Researcher: The target is the molybdenum cofactor biosynthesis protein MoaE from Chloroflexota: MVEVTQDPITPDLIIDRVRGESSNGATVSFIGSLRGYSADGRRLRFAECEENQQAAEKLLREVGDEVRARWSLEDVAICHRVGRIEVGDVIMVVAIAAPHRQEAFEACQYAVDRAKENILIREVL

The starting design is an 87-residue minibinder: MEVELDDGTVYAEEGLYLEVNNDPEGPSISFYLLNDSDDGDSEDDEYTITDDDDDTSVIPLSFNGKDYELTIIREGNRMRARIREVS

How does it sit?

Modeller: All structures and outcomes here are computed, without experimental confirmation. The binder's fifth strand pairs backbone to backbone with the target strand running from T27 to S33. Binder Y47 rests against target F30, F105 and C108, while acidic side chains meet target R35, R101 and K116.

Researcher: In the first trial, the binder changes E to M at position 43 and Y to W at 47. What happens?

Modeller: Predicted affinity rises, and this becomes the baseline. Both sit on the pairing strand. M43 gives up a salt bridge to target K116 but adds packing against F30 and M92. The larger W47 ring also reaches target V28, Q109 and V112. Fuller hydrophobic coverage probably helps, though neither mutation is isolated.

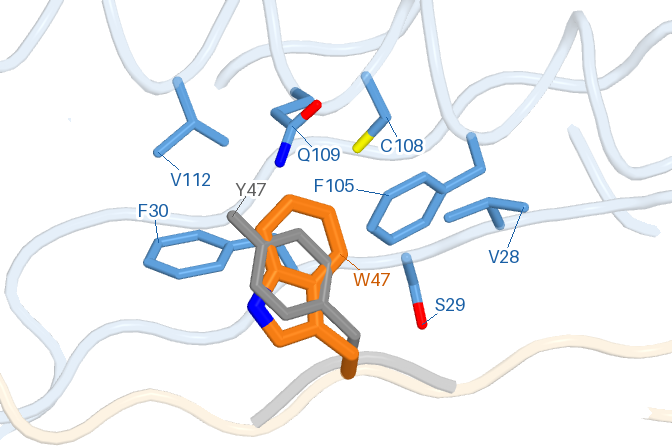
Y to W at position 47 near target F30, F105 and V112, with the old side chain gray, the new orange and target residues blue. Throughout, dashed lines are the polar contacts of just the one model drawn; the discussion ignores those that don't recur across predictions.

Researcher: What about D to E at 41 and E to L at 46?

Modeller: The modelled interaction gets weaker. L46 preserves the contacts with target I31, but the longer loop residue E41 loses the salt bridge to target K116 and the backbone hydrogen bond to R35, a likelier cause.

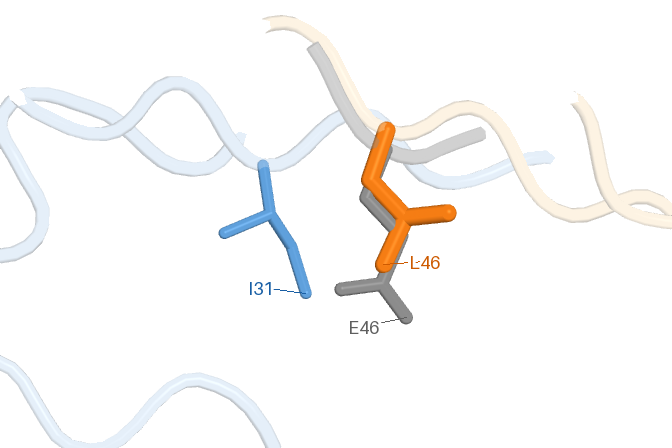
E to L at position 46, beside target I31.

Researcher: Take W to Y at 47, D to E at 55 and I to V at 72.

Modeller: That is predicted to diminish binding. Tyrosine cannot match tryptophan's reach to target V28, Q109 and V112. E55 also loses a backbone hydrogen bond to target R101, which V72 still touches.

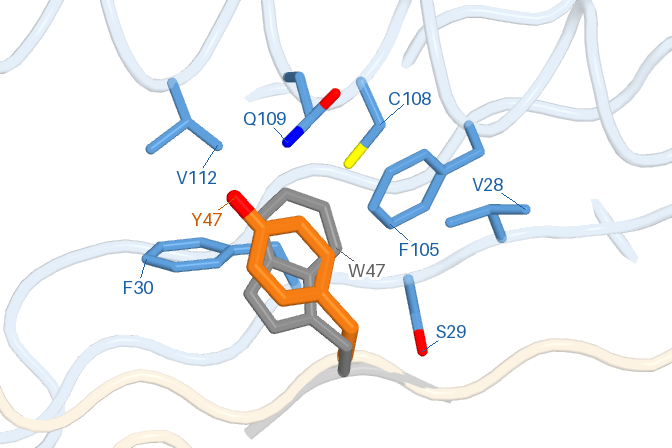
W to Y at position 47, with target V28, Q109 and V112.

Researcher: And D to E at 53 with I to F at 59?

Modeller: Predicted affinity holds steady, so the baseline stays. Loop residue E53 hydrogen-bonds to target H100, and F59 spreads from target F105 onto R101 and Q102. Extra contact brings no evident gain.

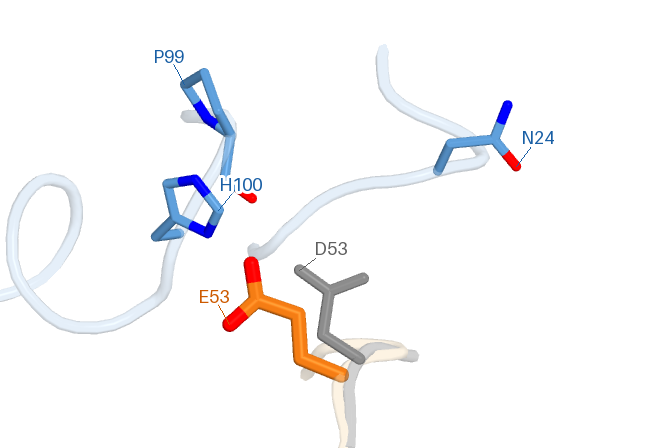
D to E at position 53, near target P99 and H100.

Researcher: How do M to T at 43 and D to F at 52 fare?

Modeller: They are computed to be unfavorable. Short threonine gives up methionine's packing around target F30, I91 and M92. In the loop, F52 leaves target N24 and finds no stable partner.

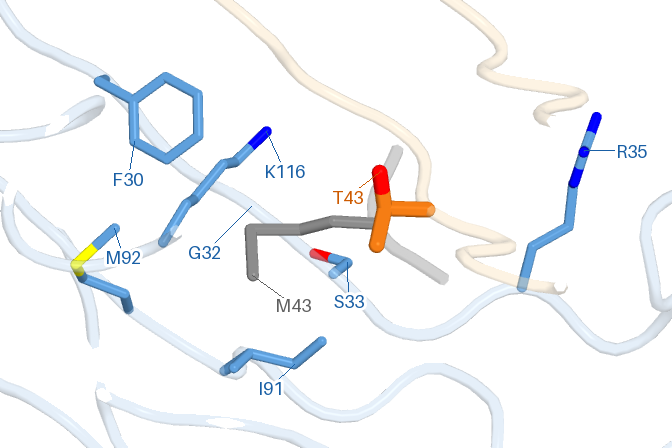
M to T at position 43, among target F30, I91 and M92.

Researcher: What comes of T to S at 50, R to V at 74 and I to L at 83?

Modeller: This trial is predicted to boost binding, and all three mutations join the baseline. S50 keeps the backbone pairing with target T27, and L83 makes no lasting target contact. V74, on the seventh strand, settles against target R101, which arginine only grazed. Binder D51 and D53 gain hydrogen bonds to R101. Removing a like charge nearby may help, but the credit cannot be divided.

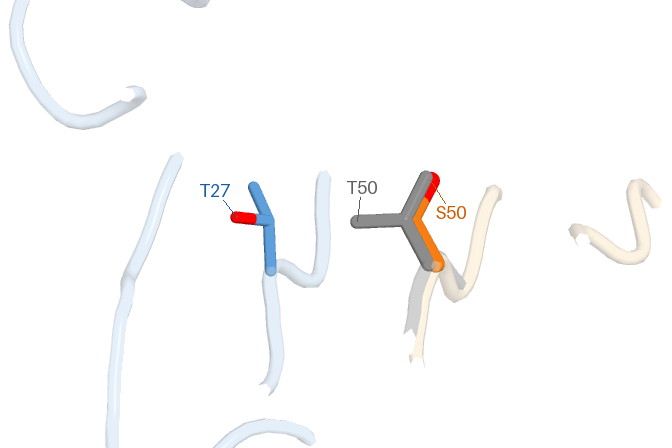
T to S at position 50, opposite target T27.

Researcher: Consider M to L at 43, E to F at 46 and D to H at 51.

Modeller: Predicted affinity falls sharply. Of methionine's target partners, branched leucine retains only I91, suggesting that shape matters alongside hydrophobicity. H51 forfeits the salt bridge to target R101, while F46 keeps its contacts with I31.

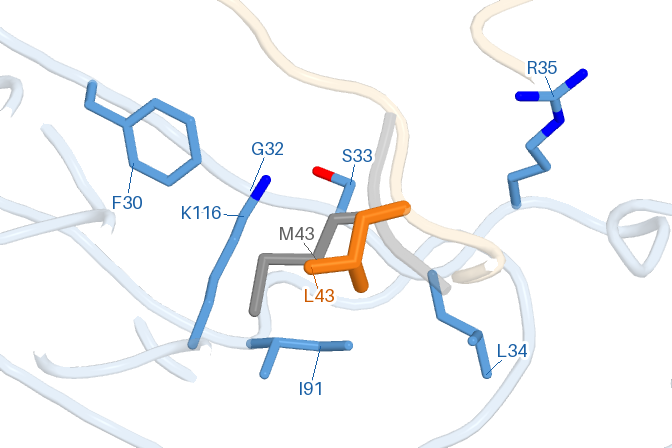
M to L at position 43, near target F30 and I91.

Researcher: What of S to I at 42, V to N at 58 and I to S at 72?

Modeller: The modelled interaction gets much weaker. I42 adds hydrophobic packing but cannot hydrogen-bond to target E123, and binder D53 lets go of target H100 and R101. Yet N58 and S72 gain hydrogen bonds to target Q102 and R101, so contacts alone don't explain so large a drop.

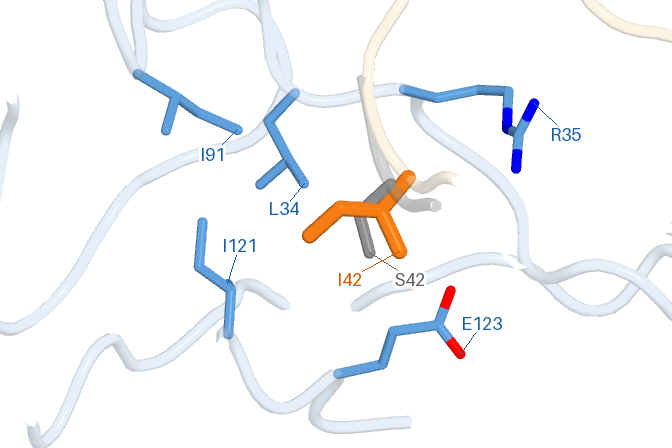
S to I at position 42, with target L34, I121 and E123.

Researcher: Suppose S to E at 37, S to G at 42 and D to E at 53.

Modeller: These are predicted to be harmless, leaving the baseline in place. G42 drops the hydrogen bond to target E123 but retains backbone pairing with R35, so serine's hydroxyl seems dispensable. E53 bonds as aspartate did, and position 37 remains uninvolved.

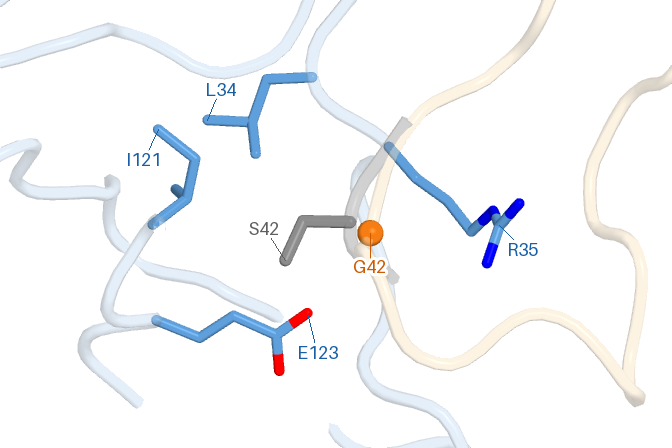
S to G at position 42, near target R35 and E123.

Researcher: And S to G at 42, D to E at 53 and I to F at 59?

Modeller: Predicted binding is about the same. G42 still holds target R35, E53 holds H100, and F59's wider footprint on the target helix yields no net advantage.

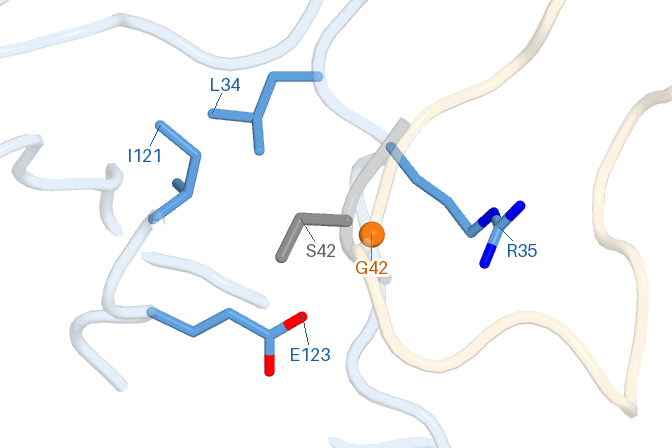
S to G at position 42, with target L34, R35 and E123.

Researcher: How about S to E at 37, D to S at 41 and D to S at 51?

Modeller: Predicted affinity barely moves, and nothing is carried forward. The serines surrender salt bridges to target K116 and R101, yet S41 keeps its backbone bond to R35 and S51 hydrogen-bonds to R101. Small polar residues apparently suffice here.

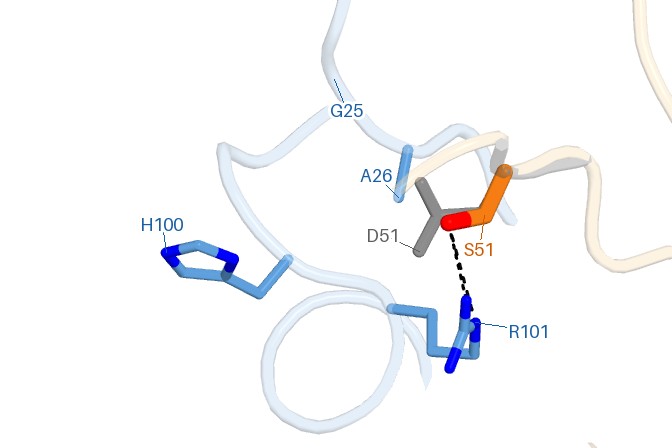
D to S at position 51, beside target A26 and R101.

Researcher: What follows from N to L at 35, D to N at 45 and D to A at 55?

Modeller: They are computed to be strongly unfavorable. On the pairing strand, neutral N45 trades the salt bridge to target K116 for a hydrogen bond. A55 loses its backbone bond to target R101, L35 makes no steady contact, and binder D36 and D39 release target R35. These losses may add up.

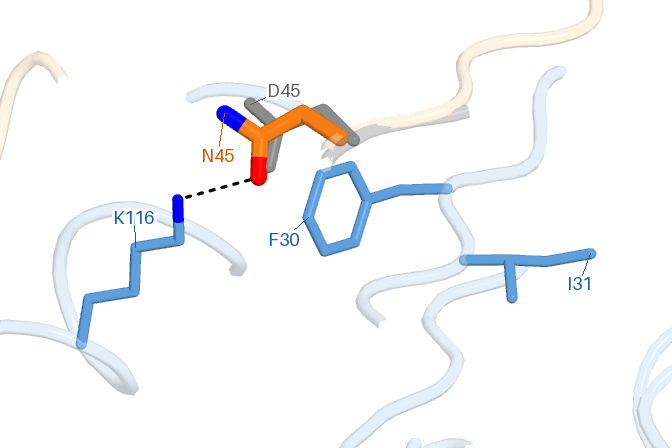
D to N at position 45, near target F30 and K116.

Researcher: Take M to F at 43, I to L at 59 and I to M at 72.

Modeller: Predicted affinity falls. The rigid F43 ring reaches target I121 but leaves F30, G32 and M92. L59 and M72 add packing on target Q102 and R101 respectively, evidently without compensating.

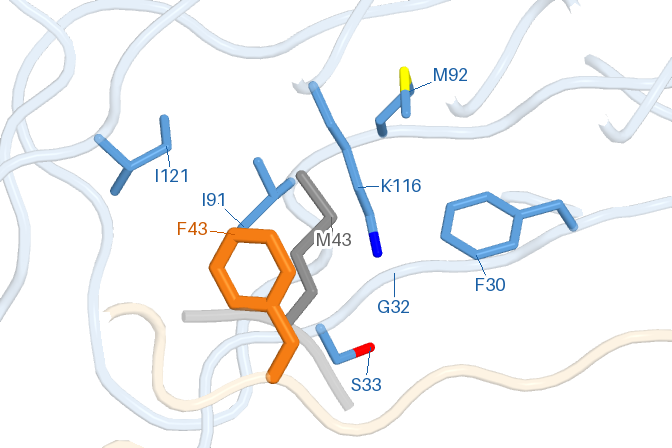
M to F at position 43, among target F30, M92 and I121.

Researcher: And M to F at 43 with V to R at 74?

Modeller: This pair is predicted to be harmful. Here F43 preserves methionine's packing, though not the backbone bond to target R35. R74 loses touch with target R101, consistent with charge repulsion, but either mutation could be responsible.

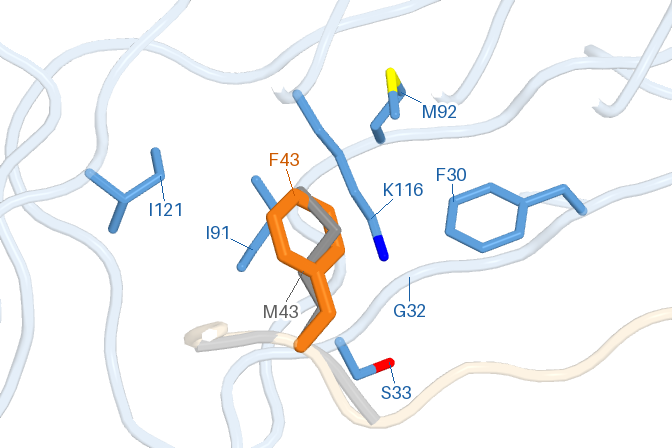
M to F at position 43, with target F30, I91 and M92.

Researcher: What about D to E at 39, D to N at 41 and D to E at 51?

Modeller: The modelled interaction weakens. E39 and N41 lose salt bridges to target R35 and K116 respectively, while E51 keeps its hold on R101. Since position 41 tolerated losing its charge earlier, the change at 39 is a plausible cause.

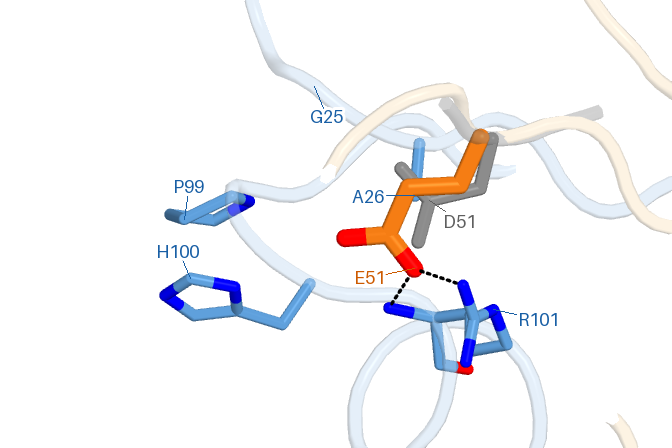
D to E at position 51, near target H100 and R101.

Researcher: How do F to M at 31, N to D at 35 and M to D at 43 fare?

Modeller: They are predicted to diminish binding greatly. D35 and D43 form salt bridges with target R35 and K116, but methionine's packing disappears and binder M31 only brushes target F105. Charge pairs seem a poor substitute for hydrophobic coverage here.

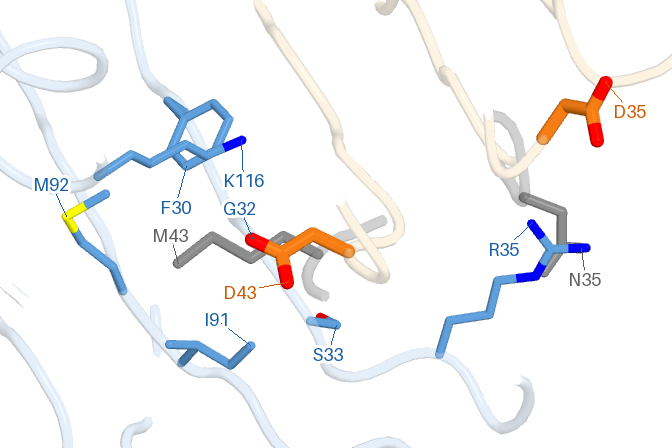
M to D at position 43 and N to D at 35, with target F30, R35 and K116.

Researcher: Consider D to T at 44, I to H at 49 and D to E at 53.

Modeller: Predicted affinity falls steeply, and the binder's placement is too uncertain to assign new contacts. D44 paired with target S33 and formed a salt bridge with R35, while I49 lay against target V28, R101 and F105. E53 was tolerated before, so suspicion falls on the two strand mutations.

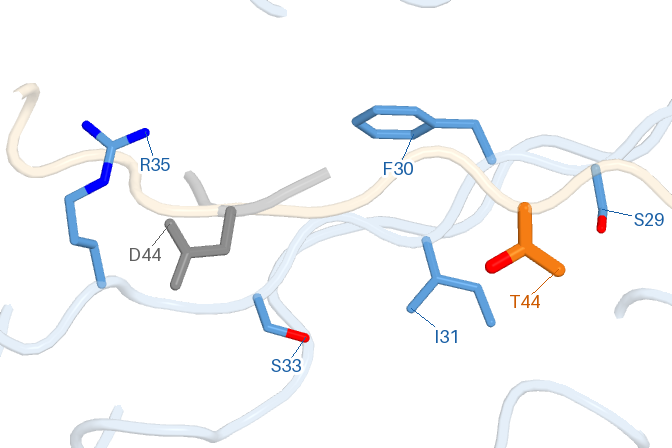
D to T at position 44, overlaid on the earlier design's pose near target S33 and R35.

Researcher: And I to F at 59 with I to T at 73?

Modeller: Predicted binding is essentially unchanged, so neither is kept. F59 again adds target R101 and Q102, while binder V74 slips off R101. Position 73 stays out of the interface.

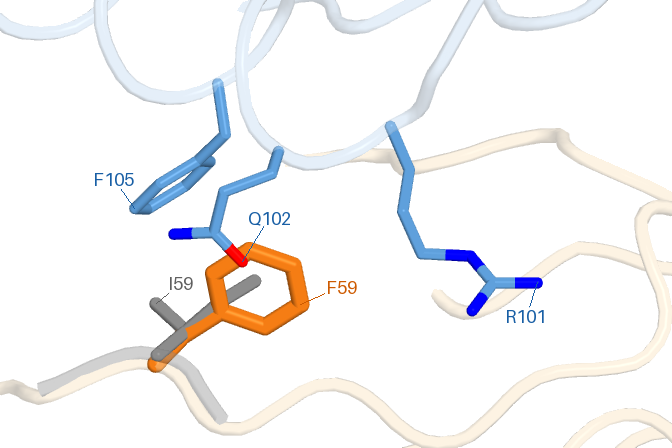
I to F at position 59, against target R101, Q102 and F105.

Researcher: Which design comes out best overall?

Modeller: The one carrying M43, W47, S50, V74 and L83. It has a confidently modelled interface and is predicted to bind far better than the start: MEVELDDGTVYAEEGLYLEVNNDPEGPSISFYLLNDSDDGDSMDDEWTISDDDDDTSVIPLSFNGKDYELTIIVEGNRMRARLREVS

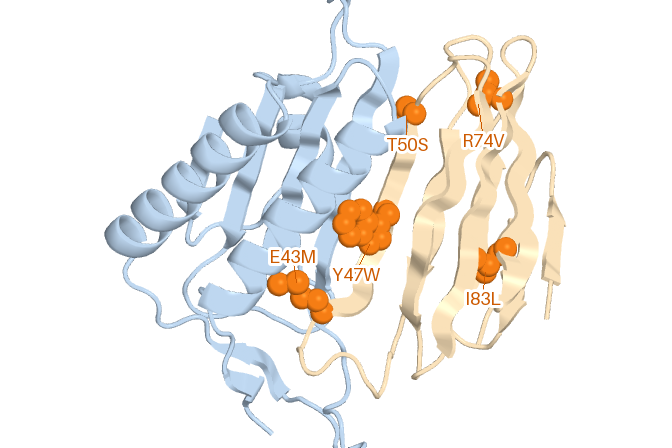
The final complex, with the target pale blue, the binder pale orange and side chains that differ from the start as orange spheres.

Researcher: What does this target want from a binder?

Modeller: The predictions favor a strand paired with target T27 to S33, with hydrophobic side chains covering the adjoining surface: flexible methionine at binder position 43, broad tryptophan at 47, and isoleucine at 49, supported by F31 against target F105. Around these, they favor aspartates at binder positions 39, 44 and 45 facing target R35 and K116, small polar residues at 41 and 51, and valine at 74 beside target R101. Binder positions 37, 53 and 59 tolerate some variation. Although mutations always come in groups, the pattern advises against replacing M43, shrinking W47, putting positive charge at 74, or trading hydrophobic packing for extra salt bridges.